# Reading a Nanobody Interface on an Integrase Catalytic Domain

Target, an integrase catalytic domain-containing protein from Lactobacillales: MIHRDFFAPMPNMKWHTDITEFHLNGEKLYLSPILDGCGGDIVSYSISRHPDMDLVMTMLDKAFVKETALNNCTFHTDQGCQYQSPQYQRALKLQGITQSMSRKGNSMDDDLMENFFGLLKTEMFYDQEYKYHSLQELTQAIKEYIEYYNEERIKSRLKGLTPKEYRNQASINPVF

Binder, the starting nanobody (VHH): EVQLVESGGGLVQAGGSLRLSCVASGIISADAYLAWYRQPPGNERDWVATIIGDLIRYADSVKGRFTVSRDNAKNTLYLQMNSLEPEDTATYYCWDDDLFIWGQGTLVTVSS

Predicted complex (target, then binder):
């Protein structure tokens, strides 16, 4: 596979978000994370039974408490209705974030989120649904996976660093 | 296992004030995402206010009239409601997004 340059040279320059669905025993749960293009760490996320504006606004609230210098950040999404809403766009504008939206199927930036969702579901959800007896249990498992992914999961692309370690290193020594 | 318990609801005349409390049975992180929601009779649950760290955000319908706060030492979330209107009549719920739990709710009725 040709190595694609999805990564930004330092944190908070390129963010990605999308919503994924989990189907468990006739019920649905939605995950909306922010993925940083520097090391692929998950900056923030929200989980809800409803794929509405509250889902994405909760995600943003969590991110904006943690990150305050975002005026050089481009925040990439597909063309979902949540990302086209004035509420979402005003929230980004207040932080100085540049919004970017791809056409469906036409952006290599969408691959970062697809890879993360695929990894998450393969490692904790597919063929393991029987482990989860409620949406609350599934929610807890997703939270534990993201903590593991950020803090403990080593990636060869990151030369043996976790996403969080790579983010911290790039903050000091950007890779241009 | 942490539980959230709301209190302070009741009947109040329009223009009046109420202070709601939400007490957690265990320790809640100072950076926990806490929110108030309300469900008017026969309607869907609506977001009211959020507090996380130093960030506070309000729904447009309550901005300037409602104030959210927290006391980390008491594991308590508050909602001060002033200038109440009949449209504020609802069951009010607290929400902890980090623990993914709701309180049981407290009814507020605003008479005209």
């Amino acid at each position: 596979m040709i190595h694609r340059d999805f990564f930004a040279p330092m944190p908070n320059m390129k963010w990605h978000t999308d919503i994924t669905e989990f189907h468990l025993n006739g019920e649905k749960l939605y995950l909306s994370p922010i993925l940083d293009g520097c090391g692929g760490d998950i900056v923030s996320y929200s989980i809800s039974r409803h794929p509405d504006m509250d889902l994405v606004m909760t995600m943003l609230d969590k991110a904006f408490v943690k990150e305050t210098a975002l005026n050089n950040c481009t925040f990439h999404t597909d063309q979902g209705c949540q990302y086209q809403s004035p509420q979402y766009q005003r929230a980004l504008k207040l932080q100085g974030i540049t919004q970017s939206m791809s056409r469906k199927g036409n952006s290599m930036d969408d691959d970062l989120m697809e890879n993360f969702f695929g990894l998450l579901k393969t490692e904790m959800f597919y063929d393991q649904e029987y482990k989860y007896h409620s949406l609350q249990e599934l929610t807890q498992a997703i939270k534990e996976y993201i903590e593991y992914y950020n803090e403990e999961r080593i990636k060869s692309r990151l030369k043996g660093l976790t996403p969080k370690e790579y983010r911290n290193q790039a903050s000091i020594n950007p890779v241009f | 296992e942490v539980q959230l318990v709301e209190s302070g609801g009741g009947l109040v005349q329009a223009g009046g004030s109420l202070r709601l409390s939400c007490v957690a049975s265990g320790i809640i992180s100072a950076d926990a995402y806490l929110a108030w929601y309300r469900q008017p009779p026969g309607n869907e649950r609506d977001w009211v206010a959020t507090i996380i760290g130093d960030l506070i955000r309000y729904a447009d319908s309550v901005k300037g009239r409602f104030t959210v706060s927290r006391d980390n030492a008491k594991n308590t979330l508050y909602l001060q409601m002033n200038s109440l209107e009949p449209e504020d009549t609802a069951t009010y719920y607290c929400w902890d997004d980090d623990l993914f739990i709701w309180g049981q709710g407290t009814l507020v009725t605003v008479s005209s």

## The site

Integrase catalytic domains help cut and join DNA. Every structure and every outcome below comes from a computer model; none was measured at the bench. Residues are numbered sequentially along each chain shown.

The starting nanobody sat mainly on a target helix carrying M57, T58, D61, K62 and V65. From CDR1, binder Y33 hydrogen-bonded to target T58 and D61 and rested against both, as well as K62. From CDR2, I52 lay on K62 and V65, L55 on D61 and V65, and R57 on M57, with a salt bridge to D61. From CDR3, D97 and D98 each paired with the positive charge of K62 and made a backbone hydrogen bond to K143, while F100 covered I47, on a strand, and T139, on another helix. The site therefore mixes greasy patches with charges of both signs.

## The CDR3 tip, and first looks at CDR2 and CDR1

Round 1 carried three mutations: A30D in CDR1, I56L in CDR2 and F100W in CDR3. Together they were predicted to be very helpful. Positions 30 and 56 had no steady target contact before or after. At position 100, phenylalanine had touched I47 and T139; tryptophan kept both, reached L29, R49, L135, Q136 and K143, and hydrogen-bonded through its side chain to the backbone of I47. A larger aromatic ring that can also hydrogen-bond plausibly suited this pocket, but the three mutations were never separated. All three were carried forward in the new parent.

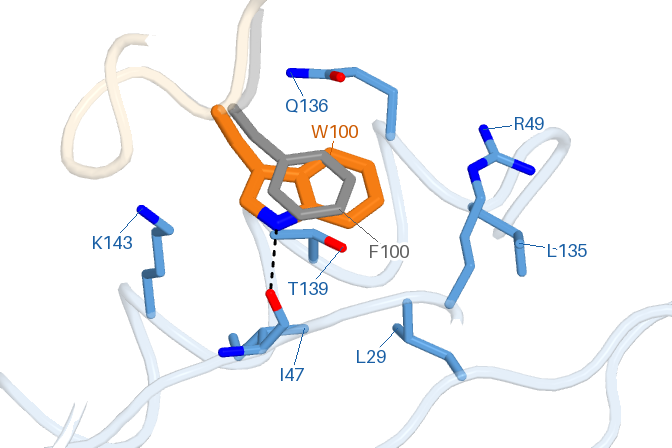
F100W, with the old side chain in gray, the new one in orange and target residues L29, I47, R49, L135, Q136, T139 and K143 in blue. The close-ups each come from a single predicted structure, whose polar contacts are dashed; the text counts only contacts that most of the models share.

Round 2 tested T50K in CDR2, which was predicted to be very harmful. In the parent, T50 made only marginal contact with target D61. Lysine gained a salt bridge to D54 and a hydrogen bond to T58, and W100 added a backbone hydrogen bond to Q136. Yet Y33 lost its hydrogen bonds to T58 and D61 and its packing on D61. Perhaps the long, charged side chain disturbed its neighbor at a cost its own new bonds did not repay. The parent stayed.

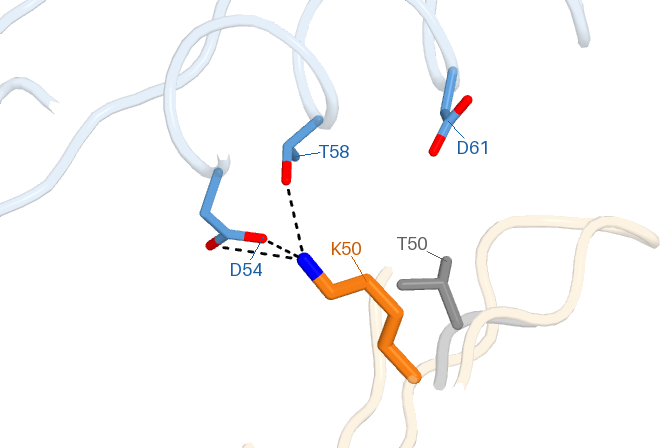
T50K beside target residues D54, T58 and D61.

In round 3 the mutation was Y33T, in CDR1, and it was predicted to be harmful. Y33 had bonded to T58 and D61 and packed on T58, D61 and K62; threonine kept only the packing on K62. Binder D97 also stopped packing on K62. There was some compensation, as Y37 gained a hydrogen bond to D54 and I52 reached D61. A likely reason for the loss is size: threonine is too small to cover what tyrosine covered. The parent was unchanged.

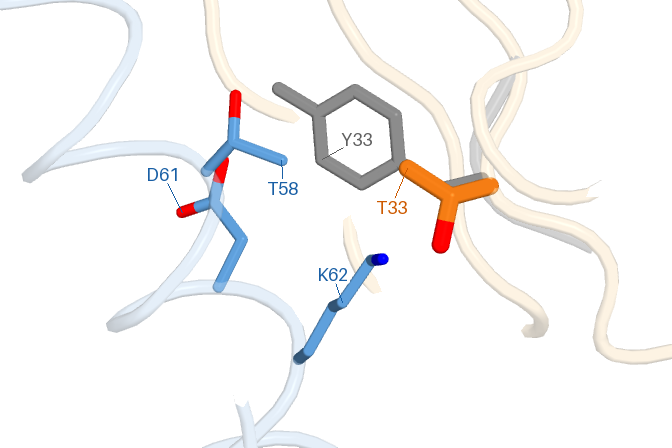
Y33T beside target residues T58, D61 and K62.

## The acidic stretch of CDR3

Round 4 brought D98P, predicted to be very harmful. The aspartate it replaced held a salt bridge to target K62 and a backbone hydrogen bond to K143. With proline, the model no longer placed the binder with confidence, so no new contacts can be read. Proline is uncharged and stiffens the backbone, and either property could have hurt here. The parent was kept.

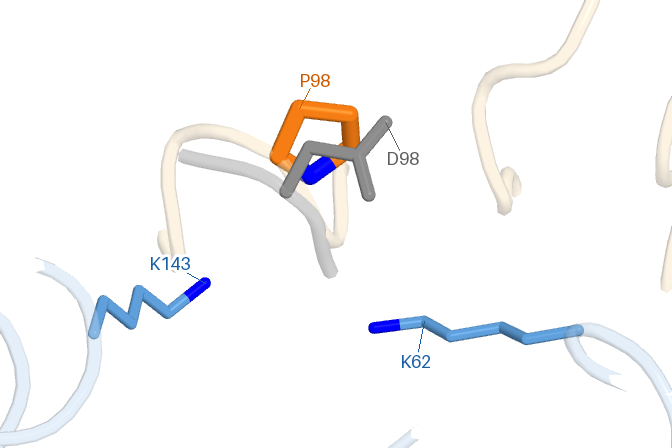
D98P, laid onto the earlier design's pose, with target residues K62 and K143.

Next door, round 5 tried D97A, and this too was predicted to be very harmful. D97 had packed on K62, formed a salt bridge with it, and hydrogen-bonded through its backbone to K143. Alanine has no charge to offer a lysine, which may be why the model lost its grip on how the two proteins fit together. The parent remained in place.

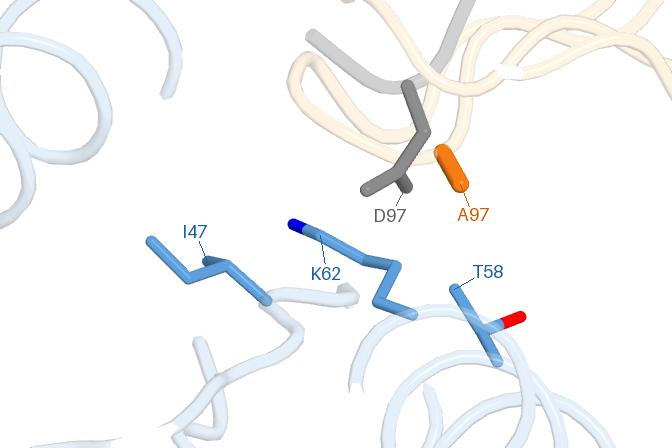
D97A, with target residues I47, T58 and K62.

Round 6 combined T50M in CDR2 with D98G and W100G in CDR3. The trio was predicted to be very harmful, and its modelled placement was unreliable. T50 had contributed little, but D98 had its bonds to K62 and K143, and W100 had its broad contact from L29 to K143. Glycine has no side chain to replace either, a plausible cause, though the round cannot divide the blame among the three. The parent stood.

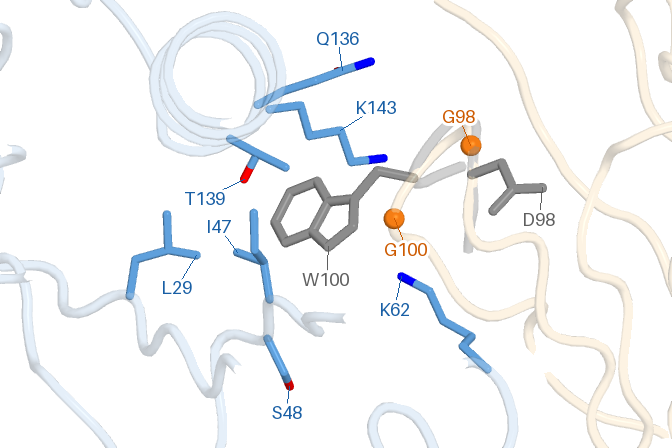
W100G and D98G, with target residues L29, I47, S48, K62, Q136, T139 and K143.

## CDR1 position 33 and its neighbors

In round 7, Y33L returned to CDR1 and was predicted to be helpful. Leucine gave up tyrosine's hydrogen bonds to T58 and D61 and its packing on D61, but still covered T58 and K62. Around it, Y37 began to hydrogen-bond to and pack on D54, and I52 reached D61, while D98 lost its salt bridge to K62. Leucine's greasy bulk may be enough to hold this spot, whereas threonine lost the contact with T58. Still, the contacts do not fully explain why leucine surpassed tyrosine. Y33L joined the parent.

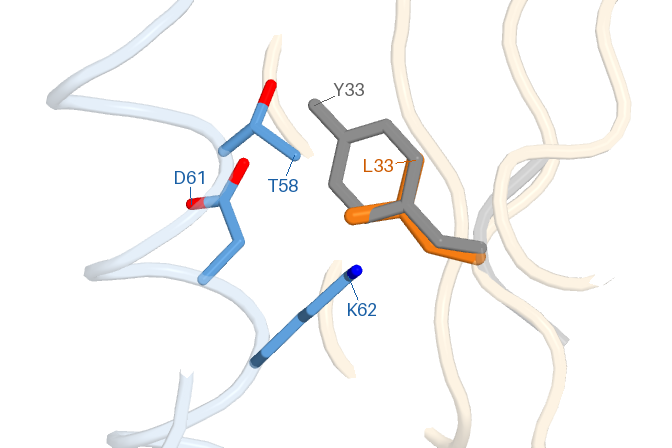
Y33L beside target residues T58, D61 and K62.

Round 8 put together L33V in CDR1, I52L in CDR2 and W100F in CDR3, a set predicted to be very harmful. The parent's L33 lay on T58 and K62, I52 on D61, K62 and V65, and W100 on L29, I47, Q136 and T139, with its side-chain bond to the I47 backbone. No dependable arrangement came out of the model for the variant. Phenylalanine cannot make that hydrogen bond, which may have contributed, but three changes at once leave the cause open. The parent did not change.

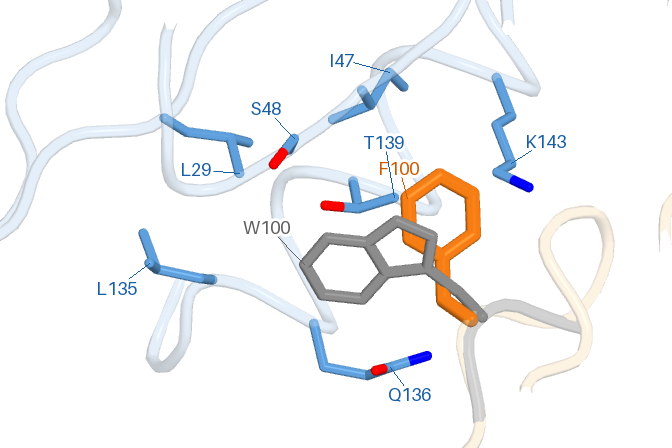
W100F, laid onto the earlier design's pose, with target residues L29, I47, S48, L135, Q136, T139 and K143.

Round 9 joined L55Y and R57W in CDR2 to D97Y in CDR3. The prediction was again very harmful, with no trustworthy pose. L55 had packed on D61 and V65; R57 had packed on M57 and D61 and held a salt bridge to D61; D97 had its salt bridge to K62. The last two mutations swapped charged side chains for uncharged aromatic ones, so lost charge pairing is a reasonable suspect, though not an isolated one. The parent carried on.

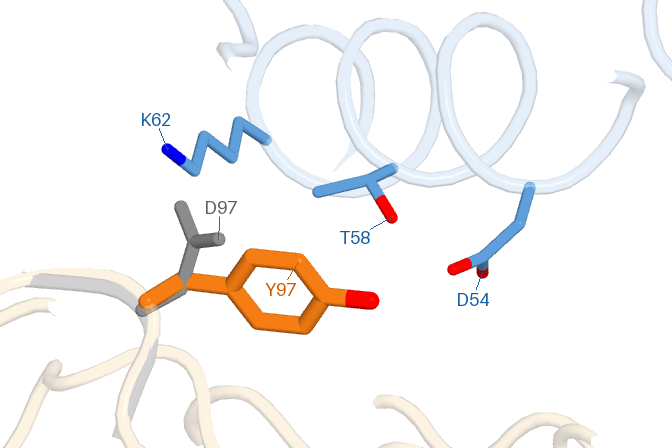
D97Y, laid onto the earlier design's pose, with target residues D54, T58 and K62.

## The CDR2 tip and the edge of CDR1

Round 10 tested G53L in CDR2, and it was predicted to be helpful. Glycine had made no steady contact with the target. Leucine packed on V65, a simple match of one greasy side chain with another. This mutation entered the parent.

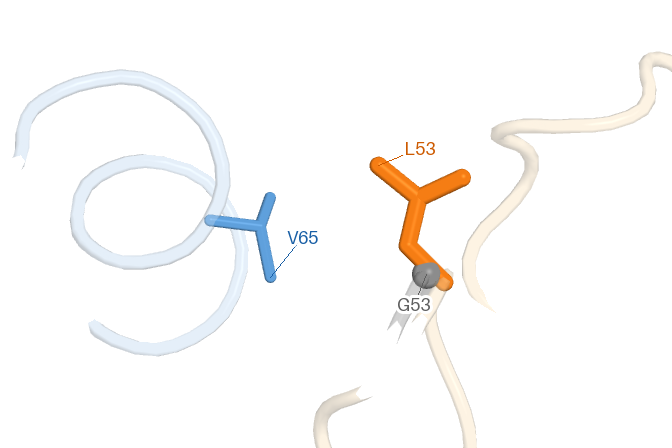
G53L beside target residue V65.

Round 11 grouped A32S and L33Y in CDR1 with W100F in CDR3, and the group was predicted to be harmful. Position 32 touched nothing before or after. Y33 regained its hydrogen bonds to T58 and D61 and its packing on them and K62, but Y37 lost its bond to D54. F100 kept I47, R49 and T139 and picked up S48, while losing L29, L135, Q136 and the hydrogen bond to I47. The smaller ring's reduced reach may have outweighed the gains at 33, but the mutations were not tested apart. The parent was retained.

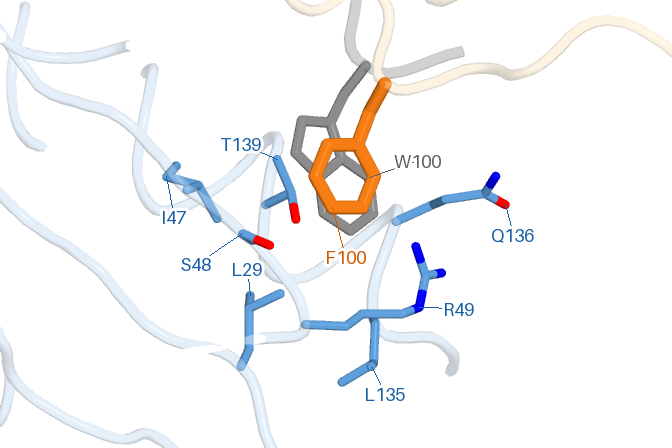
W100F, with target residues L29, I47, S48, R49, L135, Q136 and T139.

Round 12 was S29A, in CDR1, predicted to be harmless: about level with the parent. Neither serine nor alanine made steady contact with the target, so a small change in size and polarity had little to act on there. The parent kept its serine.

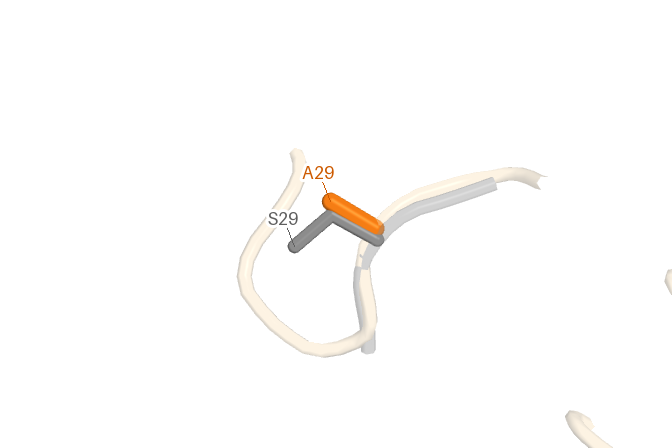
S29A, with no target residue close enough to be drawn.

## The CDR2 face on the helix

Round 13 changed T50I, L55P and R57N together, all in CDR2. The result was predicted to be very harmful, and the binder's position became uncertain. T50 had little to lose, but L55 packed on D61 and V65, and R57 packed on M57 and D61 while pairing with the latter's charge. Asparagine carries no charge and proline is rigid; either could matter, and the round cannot say which did. The parent held.

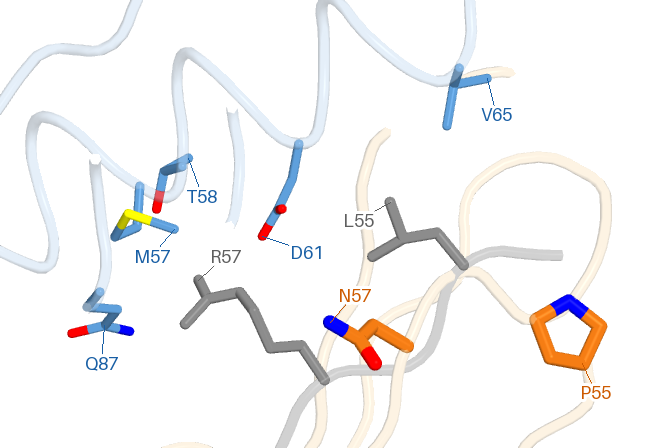
R57N and L55P, with target residues M57, T58, D61, V65 and Q87.

Round 14 placed I52F in CDR2, predicted to be very harmful. Isoleucine had packed on D61, K62 and V65; phenylalanine kept K62 and V65 but lost D61. The bulkier, flat ring may fit poorly in a space that isoleucine filled. The parent stayed as it was.

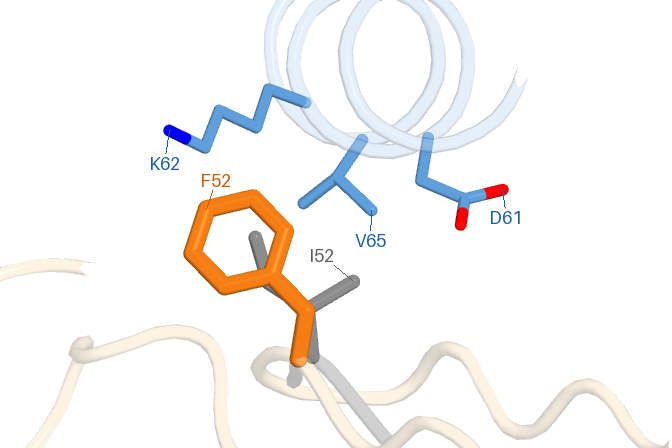
I52F beside target residues D61, K62 and V65.

Round 15 made a gentler swap at the same position, I52L, which was predicted to be harmful, though less so than phenylalanine. Leucine also kept K62 and V65 and lost D61. It is as greasy as isoleucine but branched differently, so shape may count here. The listed contacts do not explain why the two losses differed in size. The parent was not replaced.

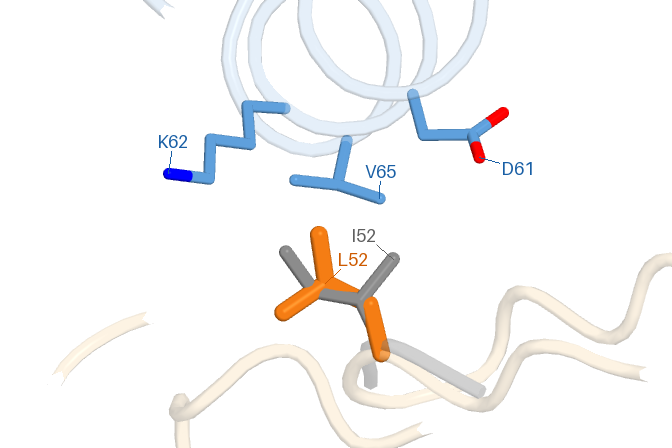
I52L beside target residues D61, K62 and V65.

The best design overall was therefore the parent from round 10, which carries A30D, Y33L, G53L, I56L and F100W and was predicted to be far better than the start: EVQLVESGGGLVQAGGSLRLSCVASGIISDDALLAWYRQPPGNERDWVATIILDLLRYADSVKGRFTVSRDNAKNTLYLQMNSLEPEDTATYYCWDDDLWIWGQGTLVTVSS

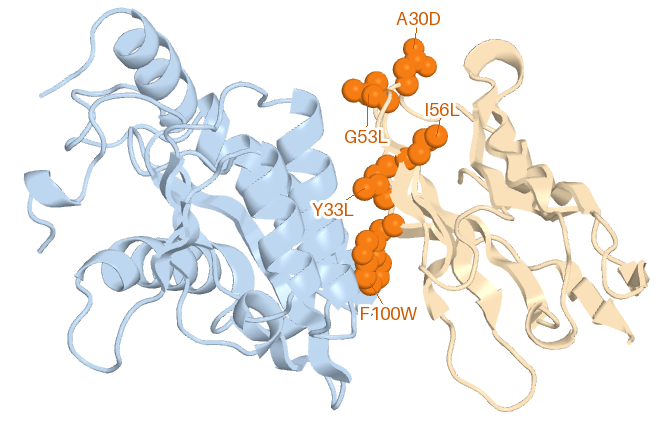
The whole final complex, with the target in pale blue, the binder in pale orange and the side chains that differ from the start as orange spheres.

## What this target wants from a binder

The predictions favor a greasy CDR1 and CDR2 surface against the target helix, flanked by charges. At position 33, leucine was favored over tyrosine, and threonine fell short of tyrosine; valine was seen only in a group. At 52, isoleucine was favored, since both phenylalanine and leucine were predicted to be worse on their own. At 53, leucine adds useful contact with V65.

In CDR3, D97 should keep its negative charge facing K62: alanine alone was predicted to be very harmful. D98 should not become proline, but its charge is a less certain need, because the final design keeps only its backbone bond to K143. At 100, the contacts support tryptophan, which spans L29 to T139 and bonds to I47, though every change there came with others.

L55 and R57 look valuable for their contacts with V65, D61 and M57, but they were altered only in groups. At 50, a long positive side chain is best avoided, even with acidic D54 nearby. Position 29 tolerated a small change and offers little to gain by itself. The broader lesson is that a new bond does not guarantee a better prediction: lysine at 50 gained two and still fell far behind.